The target is a response regulator receiver protein from Sphaerobacter, and the sequence shown may be only one domain of it. Receiver domains are the phosphate-accepting modules of bacterial two-component signalling. The binder is a nanobody, numbered sequentially along the chain shown. Everything below is computed, not measured: the structures are models, and each ranking comes from how a prediction program judges the modelled interface, not from a binding experiment.

Target sequence: MQYSHAMKDVAMQFVLLDPNPDSAAEVRYVLSEAGHDVALATTIDEACRAAVLTSPDAVLVSTTATQIDVRLLRDKLQQLNYTGPILRIEPGME

Starting nanobody sequence: QVQLQESGGGLVQAGGSLRLSCAASGSISSNDAMGWYRQAPGKQREFVAISFGTATFYAGSVKGRFTISRDNAKNTVYLQMNSLEPEDTAVYYCNVQTPTEEYWGQGTQVTVSA

Backbone model:
């Protein structure tokens, strides 16, 4: 079976903002297994620094991190010329 | 200006399947994120699945049962929902996120009976 498919050839870059290290590690593992690169951040300031350093295709925010002010994150990222999406994802907990 | 039209919702017995579709009208780039969220009565709207570029993202509660797919030529995103459970009962919303704007559909009801 040919599994060198486009996912490996089109690696995407992400910054994941998630203050919970266990859920962050799960998301990074899944994305890395699919061939993508993920920089981890636990605060808005860390996420902004990571975005400058890695120029991500998207910034991911865990929805279980209720202390994260996504509007503030967007404003700060826009000040840094980030123009990509901010994707709100939820690690799968019941 | 983007309009989203969801379809495919309905009533299904537990263990059954449904396929949701969301067609976007207007200017959508293949690099825009398209996905699904859901909201059950009295609960917060929650993430279900997103397709962005070559990446797909799933909520843990649906992983293995739901599959998101995308037809960029038609600006359409699909959600194949298998092994449905009563807890999947919710209004399902299509979401599109461009670099500057976020768009939501009107929602389609999915009801899973025991």
């Amino acid at each position: 079976m040919q599994y060198s498919h486009a996912m490996k050839d089109v690696a995407m870059q992400f910054v994941l903002l998630d203050p919970n290290p266990d859920s962050a590690a799960e998301v990074r593992y899944v994305l890395s297994e699919a061939g993508h690169d993920v920089a981890l951040a636990t605060t808005i300031d860390e996420a902004c620094r990571a975005a400058v350093l890695t120029s991500p295709d998207a910034v991911l925010v865990s929805t279980t991190a209720t202390q994260i002010d996504v509007r503030l994150l967007r404003d700060k990222l826009q000040q840094l010329n980030y123009t990509g999406p901010i994707l709100r994802i939820e690690p799968g907990m019941e | 200006q983007v309009q989203l039209q969801e379809s495919g919702g309905g009533l299904v017995q537990a263990g059954g399947s449904l396929r949701l579709s969301c067609a976007a009208s207007g200017s959508i780039s293949s690099n825009d994120a398209m996905g699904w969220y859901r909201q059950a009565p009295g609960k917060q709207r929650e993430f279900v699945a997103i397709s962005f570029g070559t990446a797909t993202f799933y909520a843990g509660s649906v992983k293995g049962r739901f599959t998101i797919s995308r037809d960029n030529a038609k600006n359409t995103v699909y959600l194949q929902m298998n092994s449905l459970e009563p807890e999947d009962t919710a209004v399902y919303y299509c979401n599109v996120q461009t670099p500057t704007e976020e768009y939501w559909g009107q929602g389609t009801q999915v009801t899973v009976s025991a």

The site on the target combines a greasy centre with a charged rim. Strand residues M12, F14, A58, L87 and I89 supply most of the hydrophobic surface, and L31 adds to it from a helix. Loop residues H36, D57, T83, P85 and E90 lie around them, and R88 brings a positive charge. In the starting model, CDR2 of the nanobody covers much of the hydrophobic surface through I50, F52, A55 and F57. CDR3 reaches T83, L87 and R88 through P99, Q97 and E102. From the framework, Y37 hydrogen-bonds to the backbone of R88, and F47 lies against I89 and E90.

### Variant 1: G53L and F57Y

Both mutations fall in CDR2. G53 has only a marginal contact with the target's M12, whereas F57 sits among F14, L31, L60 and I89. Leucine adds bulk at the first position, and tyrosine adds a hydroxyl to the ring at the second.

The variant ranks far worse, and the parent sequence stays as it is. The model no longer places either new side chain reliably, so there are no new contacts to read. The polar hydroxyl of Y57 possibly suits the hydrophobic surroundings poorly, but the pair does not show which mutation does the harm.

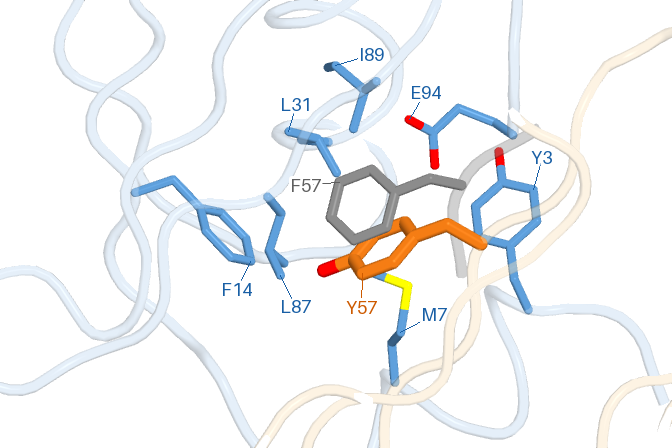
Close-up of F57Y beside target residues F14, L31 and I89, with the old side chain gray, the new one orange and the target blue. Dashes in these pictures mark polar contacts in a single prediction; the description keeps to bonds found in a majority of the models.

### Variant 2: Q97D

Q97, in CDR3, rests against L87 of the target. Aspartate is shorter than glutamine and carries a negative charge.

This variant ranks worse than the parent sequence, which is kept. D97 has no dependable position in the model. A charged side chain is probably a weaker match than glutamine for hydrophobic L87 in this pose.

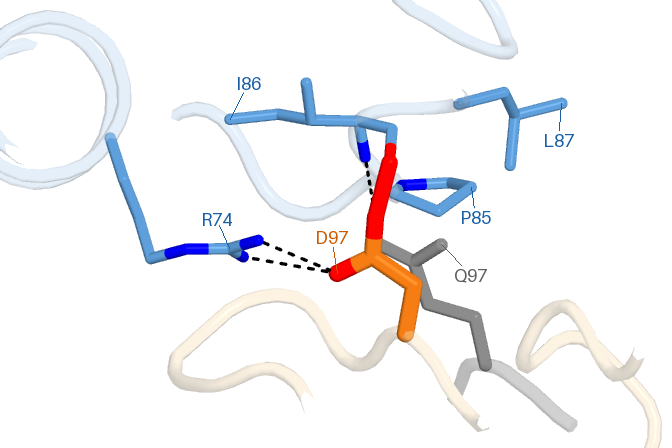
Close-up of Q97D with target residues R74, P85, I86 and L87.

### Variant 3: A33L and G53Y

A33 is a small CDR1 residue in contact with the target's L87. G53, in CDR2, again offers little more than a brush against M12. Both mutations add size, one aliphatic and the other aromatic.

The ranking falls far below the parent sequence, which therefore carries on. Neither L33 nor Y53 settles in a trustworthy pose. Added bulk may be hard to accommodate here, though the two positions cannot be judged separately.

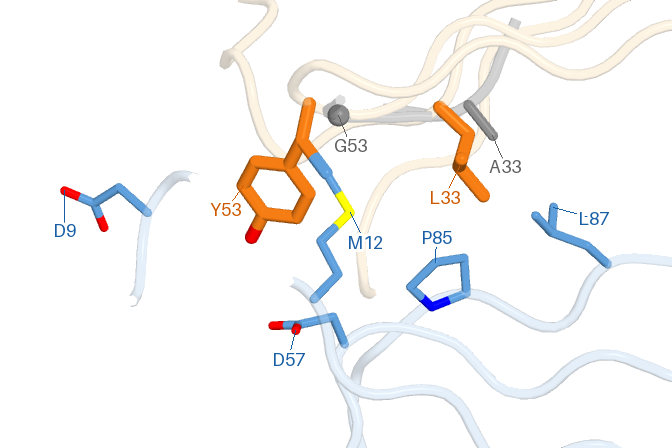
Close-up of G53Y and A33L near target residues M12, D57, P85 and L87.

### Variant 4: G53P and T54L

These neighbours lie in CDR2. G53 hardly meets M12, while the side chain of T54 hydrogen-bonds to the backbone of V10 and also touches that residue. Proline stiffens the chain, and leucine replaces a polar side chain with a purely hydrophobic one.

Once more the variant ranks far worse, and the parent sequence is unchanged. The predicted placement of both residues is unreliable. Leucine cannot make the side-chain hydrogen bond of T54, which may contribute, but the proline beside it could matter as much.

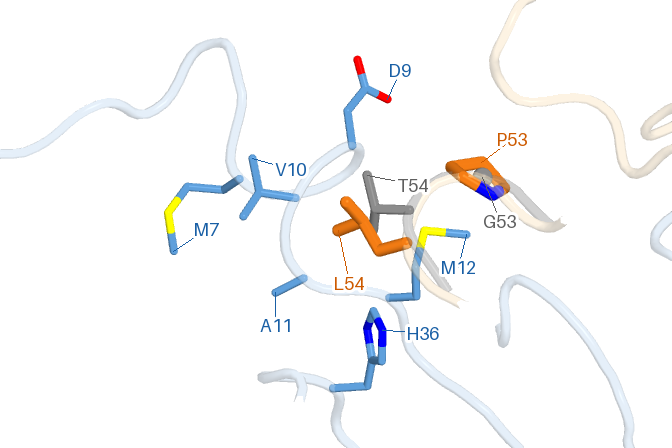
Close-up of T54L and G53P with target residues V10, M12 and H36.

### Variant 5: I50A

I50 is a CDR2 residue whose side chain packs against the target's L87. Alanine stays hydrophobic but is much smaller.

On its own, this mutation makes the variant rank far worse, so I50 is retained. The model gives no dependable interface for A50. The likely reason is the loss of hydrophobic surface facing L87.

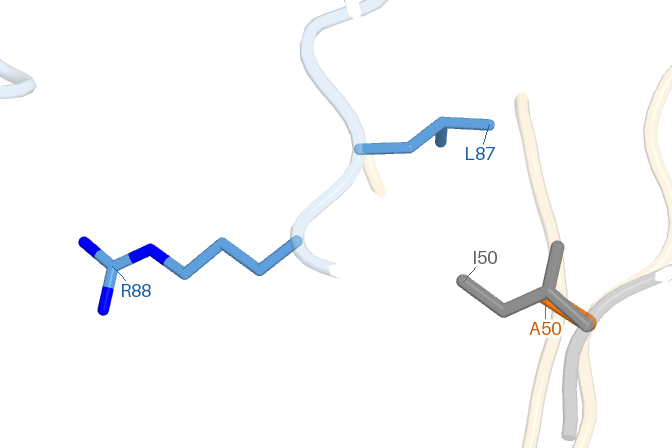
Close-up of I50A with target residues L87 and R88.

### Variant 6: A55L and Y58I

A55 lies in CDR2 against F14 and H36 of the target. Y58, nearby in the sequence, only grazes E90. Leucine enlarges the first side chain, and isoleucine removes an aromatic ring and its hydroxyl from the second.

The parent sequence survives, because the variant ranks far worse. Neither replacement has a well-defined position. The earlier contacts do not explain the size of the drop, and the mutations were not separated.

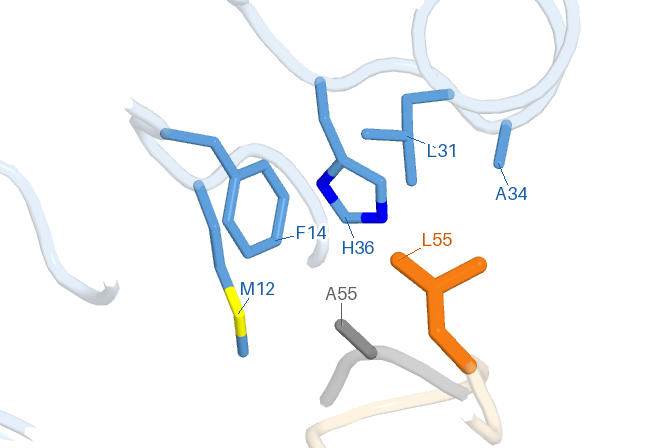
Close-up of A55L with target residues M12, F14, L31 and H36.

### Variant 7: A59N

A59 stands at the edge of the CDR2 contact, with little more than a light touch on E90. Asparagine is larger and polar.

The variant ranks about level with the parent sequence, which is not replaced. N59 makes no lasting contact with the target. A position with so little contact to begin with plausibly has little to lose.

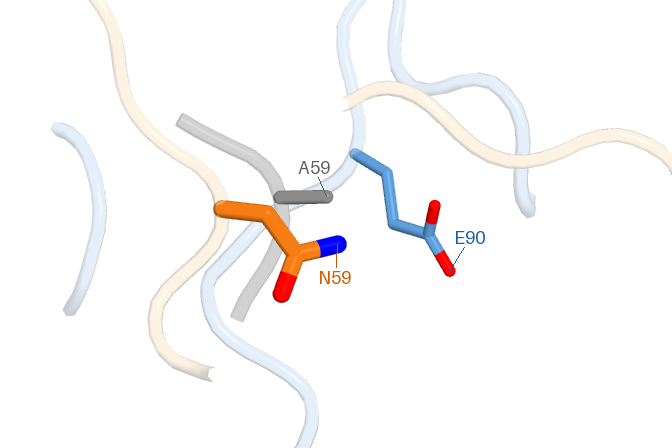
Close-up of A59N near target residue E90.

### Variant 8: A59G

The same edge position now loses its methyl group. In the parent sequence, A59 still has only its slight contact with E90.

The ranking again hardly moves, and alanine stays. G59 holds no steady contact either. As with asparagine, the small effect fits a residue at the margin of the interface.

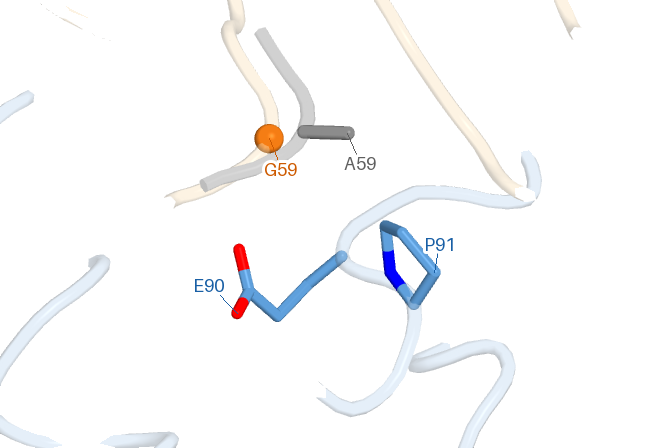
Close-up of A59G with target residues E90 and P91.

### Variant 9: A55I and E102N

A55 touches F14 and H36 from CDR2, while E102, in CDR3, forms a salt bridge with the target's R88. Isoleucine adds a branched hydrophobic side chain at the first position. Asparagine keeps polarity at the second but gives up the charge.

This pair ranks far worse than the parent sequence, which is kept. The modelled positions of I55 and N102 cannot be trusted. An uncharged residue cannot maintain the salt bridge to R88, a possible part of the cause, but the change at position 55 is equally open to blame.

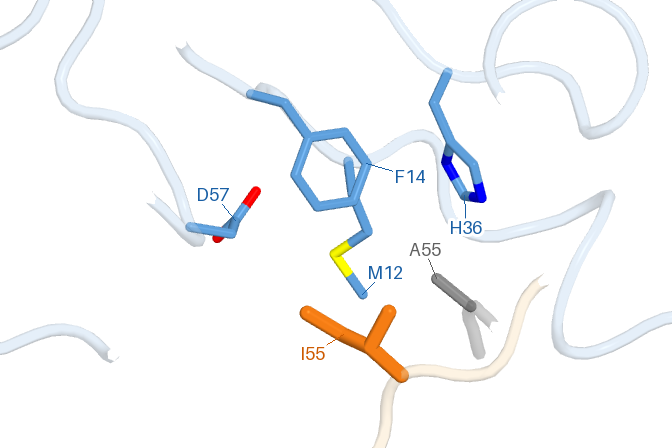
Close-up of A55I with target residues M12, F14, H36 and D57.

### Variant 10: A55S

Here position 55 changes alone. Serine is close to alanine in size but adds a hydroxyl where the parent sequence touches F14 and H36.

Small as the mutation is, the variant ranks far worse, and A55 remains. The model does not settle on a pose for S55. Added polarity next to aromatic F14 may be unfavourable, although the contacts alone do not account for so large an effect.

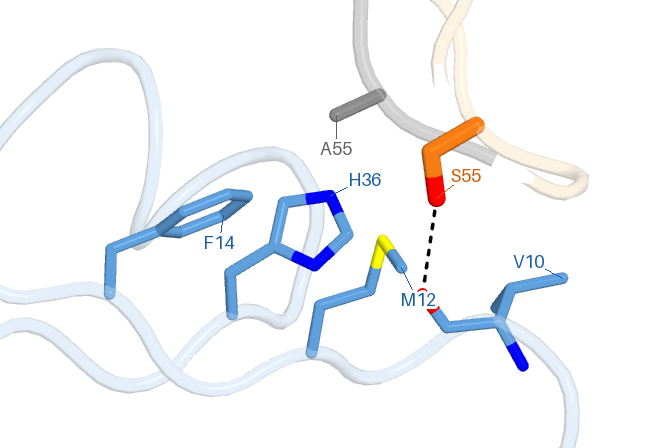
Close-up of A55S with target residues V10, M12, F14 and H36.

### Variant 11: G53F and T54S

G53 makes its faint contact with M12, and T54 uses its side chain to hydrogen-bond to the backbone of V10. Phenylalanine brings a large ring to the first position. Serine preserves the hydroxyl at the second but drops a methyl group.

The outcome is a far worse ranking, with no change to the parent sequence. Both residues are left without a reliable placement. Since serine can still hydrogen-bond, the bulky F53 is a reasonable suspect, but the variant does not isolate it.

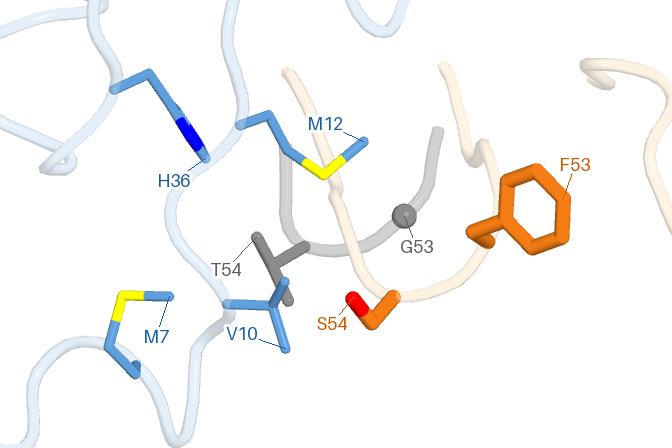
Close-up of T54S and G53F with target residues M7, V10, M12 and H36.

### Variant 12: F57I and E102K

F57 occupies the hydrophobic patch formed by F14, L31, L60 and I89, and E102 pairs with R88. Isoleucine remains hydrophobic but lacks the ring. Lysine reverses the charge at position 102.

The variant ranks far worse, and both original residues stay. No sound new contacts emerge for I57 or K102. Lysine would set a positive charge near positive R88, a likely penalty, yet the loss of the ring at position 57 may also count.

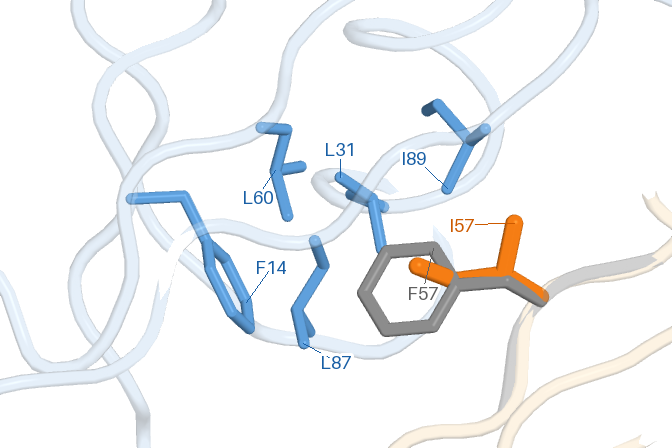
Close-up of F57I, laid onto the earlier design's pose, with target residues F14, L31, L60 and I89.

### Variant 13: P99G

P99 is a CDR3 residue that packs against T83 in a target loop. Glycine removes the side chain altogether and allows the chain more freedom.

This variant ranks better and becomes the new parent sequence, carrying P99G forward. G99 makes only light contact with T83, G84 and P85, so the gain does not come from stronger packing at this residue. Greater flexibility may let the CDR3 loop fit the surface more easily.

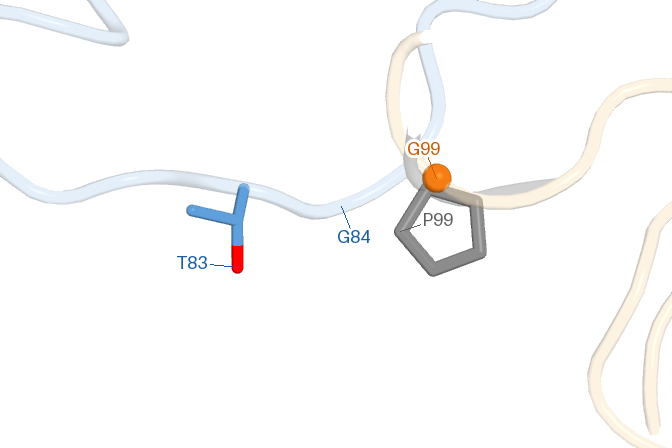
Close-up of P99G with target residues T83 and G84.

### Variant 14: A33N and E102P

In the updated parent sequence, A33 still packs on L87, and E102 still forms its salt bridge with R88. Asparagine makes position 33 larger and polar, while proline removes the charge from position 102 and stiffens the loop.

The result ranks far worse, so the parent sequence with G99 continues. The model offers no firm position for N33 or P102. Proline cannot pair with R88, which may explain some of the loss, but the share due to A33N is unknown.

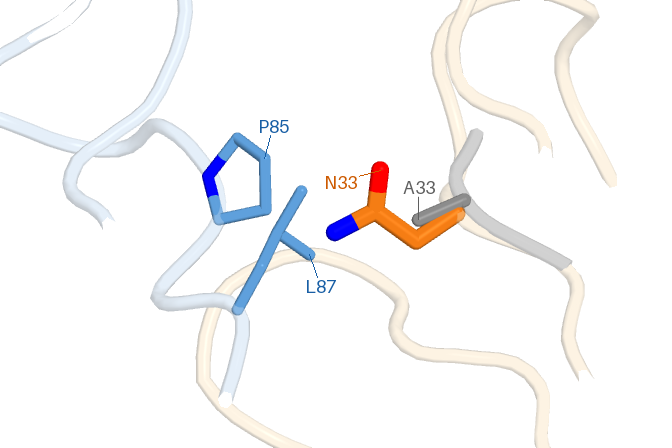
Close-up of A33N, laid onto the earlier design's pose, with target residues P85 and L87.

### Variant 15: A59N and Q97N

A59 has its usual slight contact with E90. Q97 now packs on P85, and its side chain hydrogen-bonds to the backbone of I86. Asparagine at position 97 keeps the same amide group on a shorter side chain.

The double variant ranks better and replaces the parent sequence, so N59 and N97 are both carried forward along with G99. N97 keeps the contact with P85 and the hydrogen bond to I86, and also packs on L87. N59 merely skims E90 and P91. The shorter amide may fit more closely, though the gain belongs to the pair.

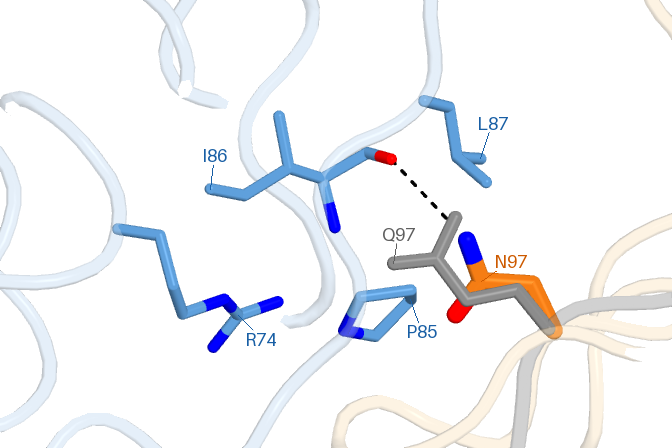
Close-up of Q97N with target residues R74, P85, I86 and L87.

### Variant 16: A55F and N97D

A55 packs on F14 and H36. N97 touches P85 and L87 and hydrogen-bonds to the backbone of I86. Phenylalanine adds a large aromatic ring in CDR2, and aspartate brings a negative charge to CDR3.

The variant ranks better, and both mutations enter the parent sequence. F55 reaches M12, F14, L31 and H36. D97 forms a salt bridge with R74, packs on P85 and I86, and keeps the hydrogen bond to the backbone of I86. The whole pose also shifts: A33 moves its contact from L87 to P85, and F52 gives up F14 and L87. The added hydrophobic contact and the new charge pairing plausibly both help, but their shares are not separated. Aspartate ranked worse in the starting sequence, so its value seems to depend on the surrounding design.

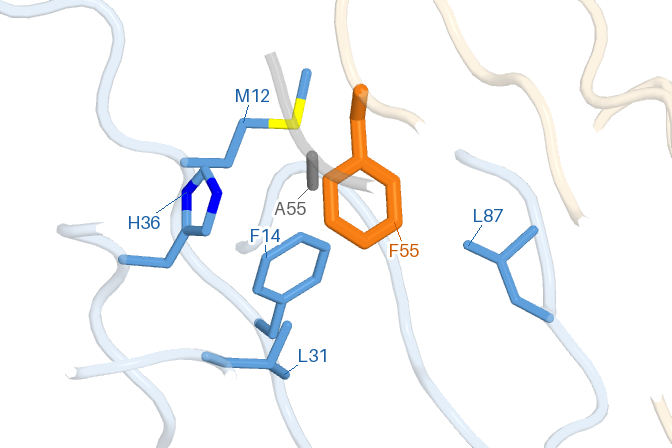
Close-up of A55F with target residues M12, F14, L31 and H36.

### Variant 17: I50F and F55L

I50 packs on L87, and F55 covers M12, F14, L31 and H36. The first mutation introduces a ring, and the second takes one away.

Set against the parent sequence, the variant ranks far worse, so I50 and F55 stay. Neither new side chain is placed with confidence. Leucine offers less surface than phenylalanine to this broad hydrophobic patch, a possible reason, but I50F may be just as costly.

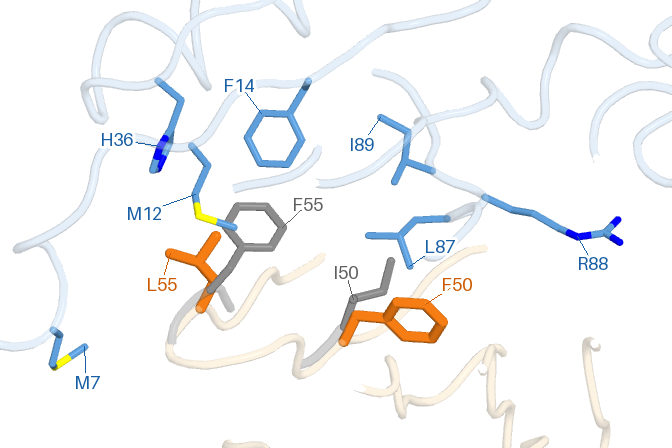
Close-up of F55L and I50F with target residues M12, F14, H36 and L87.

### Variant 18: F57Y and G99I

After the shift in pose, F57 packs on V30, L31, I89 and M93. G99 forms hydrogen bonds through its own backbone to R74 and Q78. Tyrosine adds a hydroxyl to the ring, while isoleucine puts a bulky, branched side chain where there was none.

The variant ranks far worse, and the parent sequence is retained. Both replacements lack a credible pose. Isoleucine's bulk may disturb the close backbone contact at position 99, but the effect of F57Y cannot be set aside.

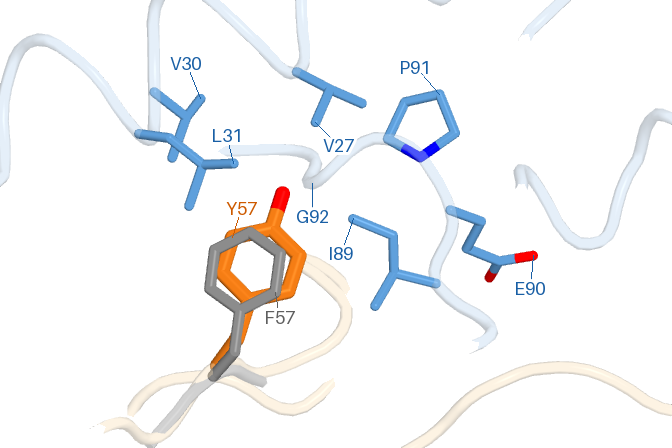
Close-up of F57Y with target residues V30, L31 and I89.

### What this target wants from a binder

The best design overall is the parent sequence reached with variant 16. It carries A55F, A59N, Q97D and P99G relative to the start, ranks far better than the start, and has a confidently modelled interface.

Final nanobody sequence: QVQLQESGGGLVQAGGSLRLSCAASGSISSNDAMGWYRQAPGKQREFVAISFGTFTFYNGSVKGRFTISRDNAKNTVYLQMNSLEPEDTAVYYCNVDTGTEEYWGQGTQVTVSA

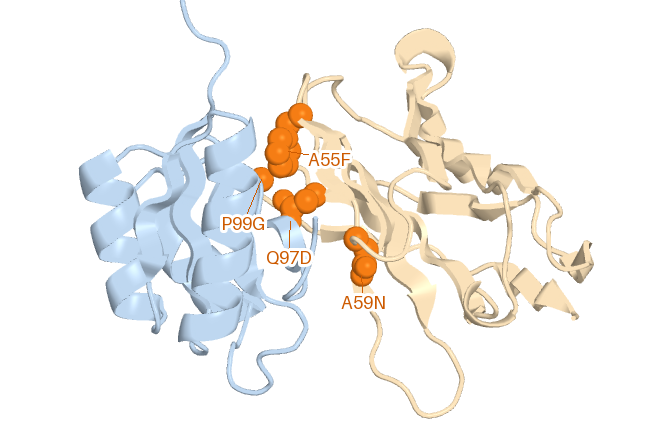
The whole final complex, with the target pale blue, the binder pale orange, and the side chains that differ from the start as orange spheres.

The predictions favor a hydrophobic CDR2 against the centre of this site. Position 50 needs more than alanine to meet L87, and isoleucine is the best residue tried. Position 55 does best with phenylalanine over M12, F14, L31 and H36. Serine there ranks far worse on its own, and leucine and isoleucine fare badly only in combinations. Phenylalanine is also the safest choice at position 57, although its replacements were never tested alone. F52 adds contacts with M12, D57, A58 and P85, but was not varied.

CDR3 should answer the target's positive charges. Aspartate at position 97 is predicted to pair with R74, provided the rest of the design supports it, and glutamate at position 102 pairs with R88. Every replacement of E102 ranks far worse, but always alongside another mutation. Glycine is favored at position 99, where its backbone meets R74 and Q78.

It seems wise to avoid bulk or proline at position 53, larger residues at position 33, and loss of threonine at position 54, though all these warnings rest on paired mutations. Position 59 tolerates change and promises little by itself. E46 remains near E90, a pairing of like charges that no variant addresses.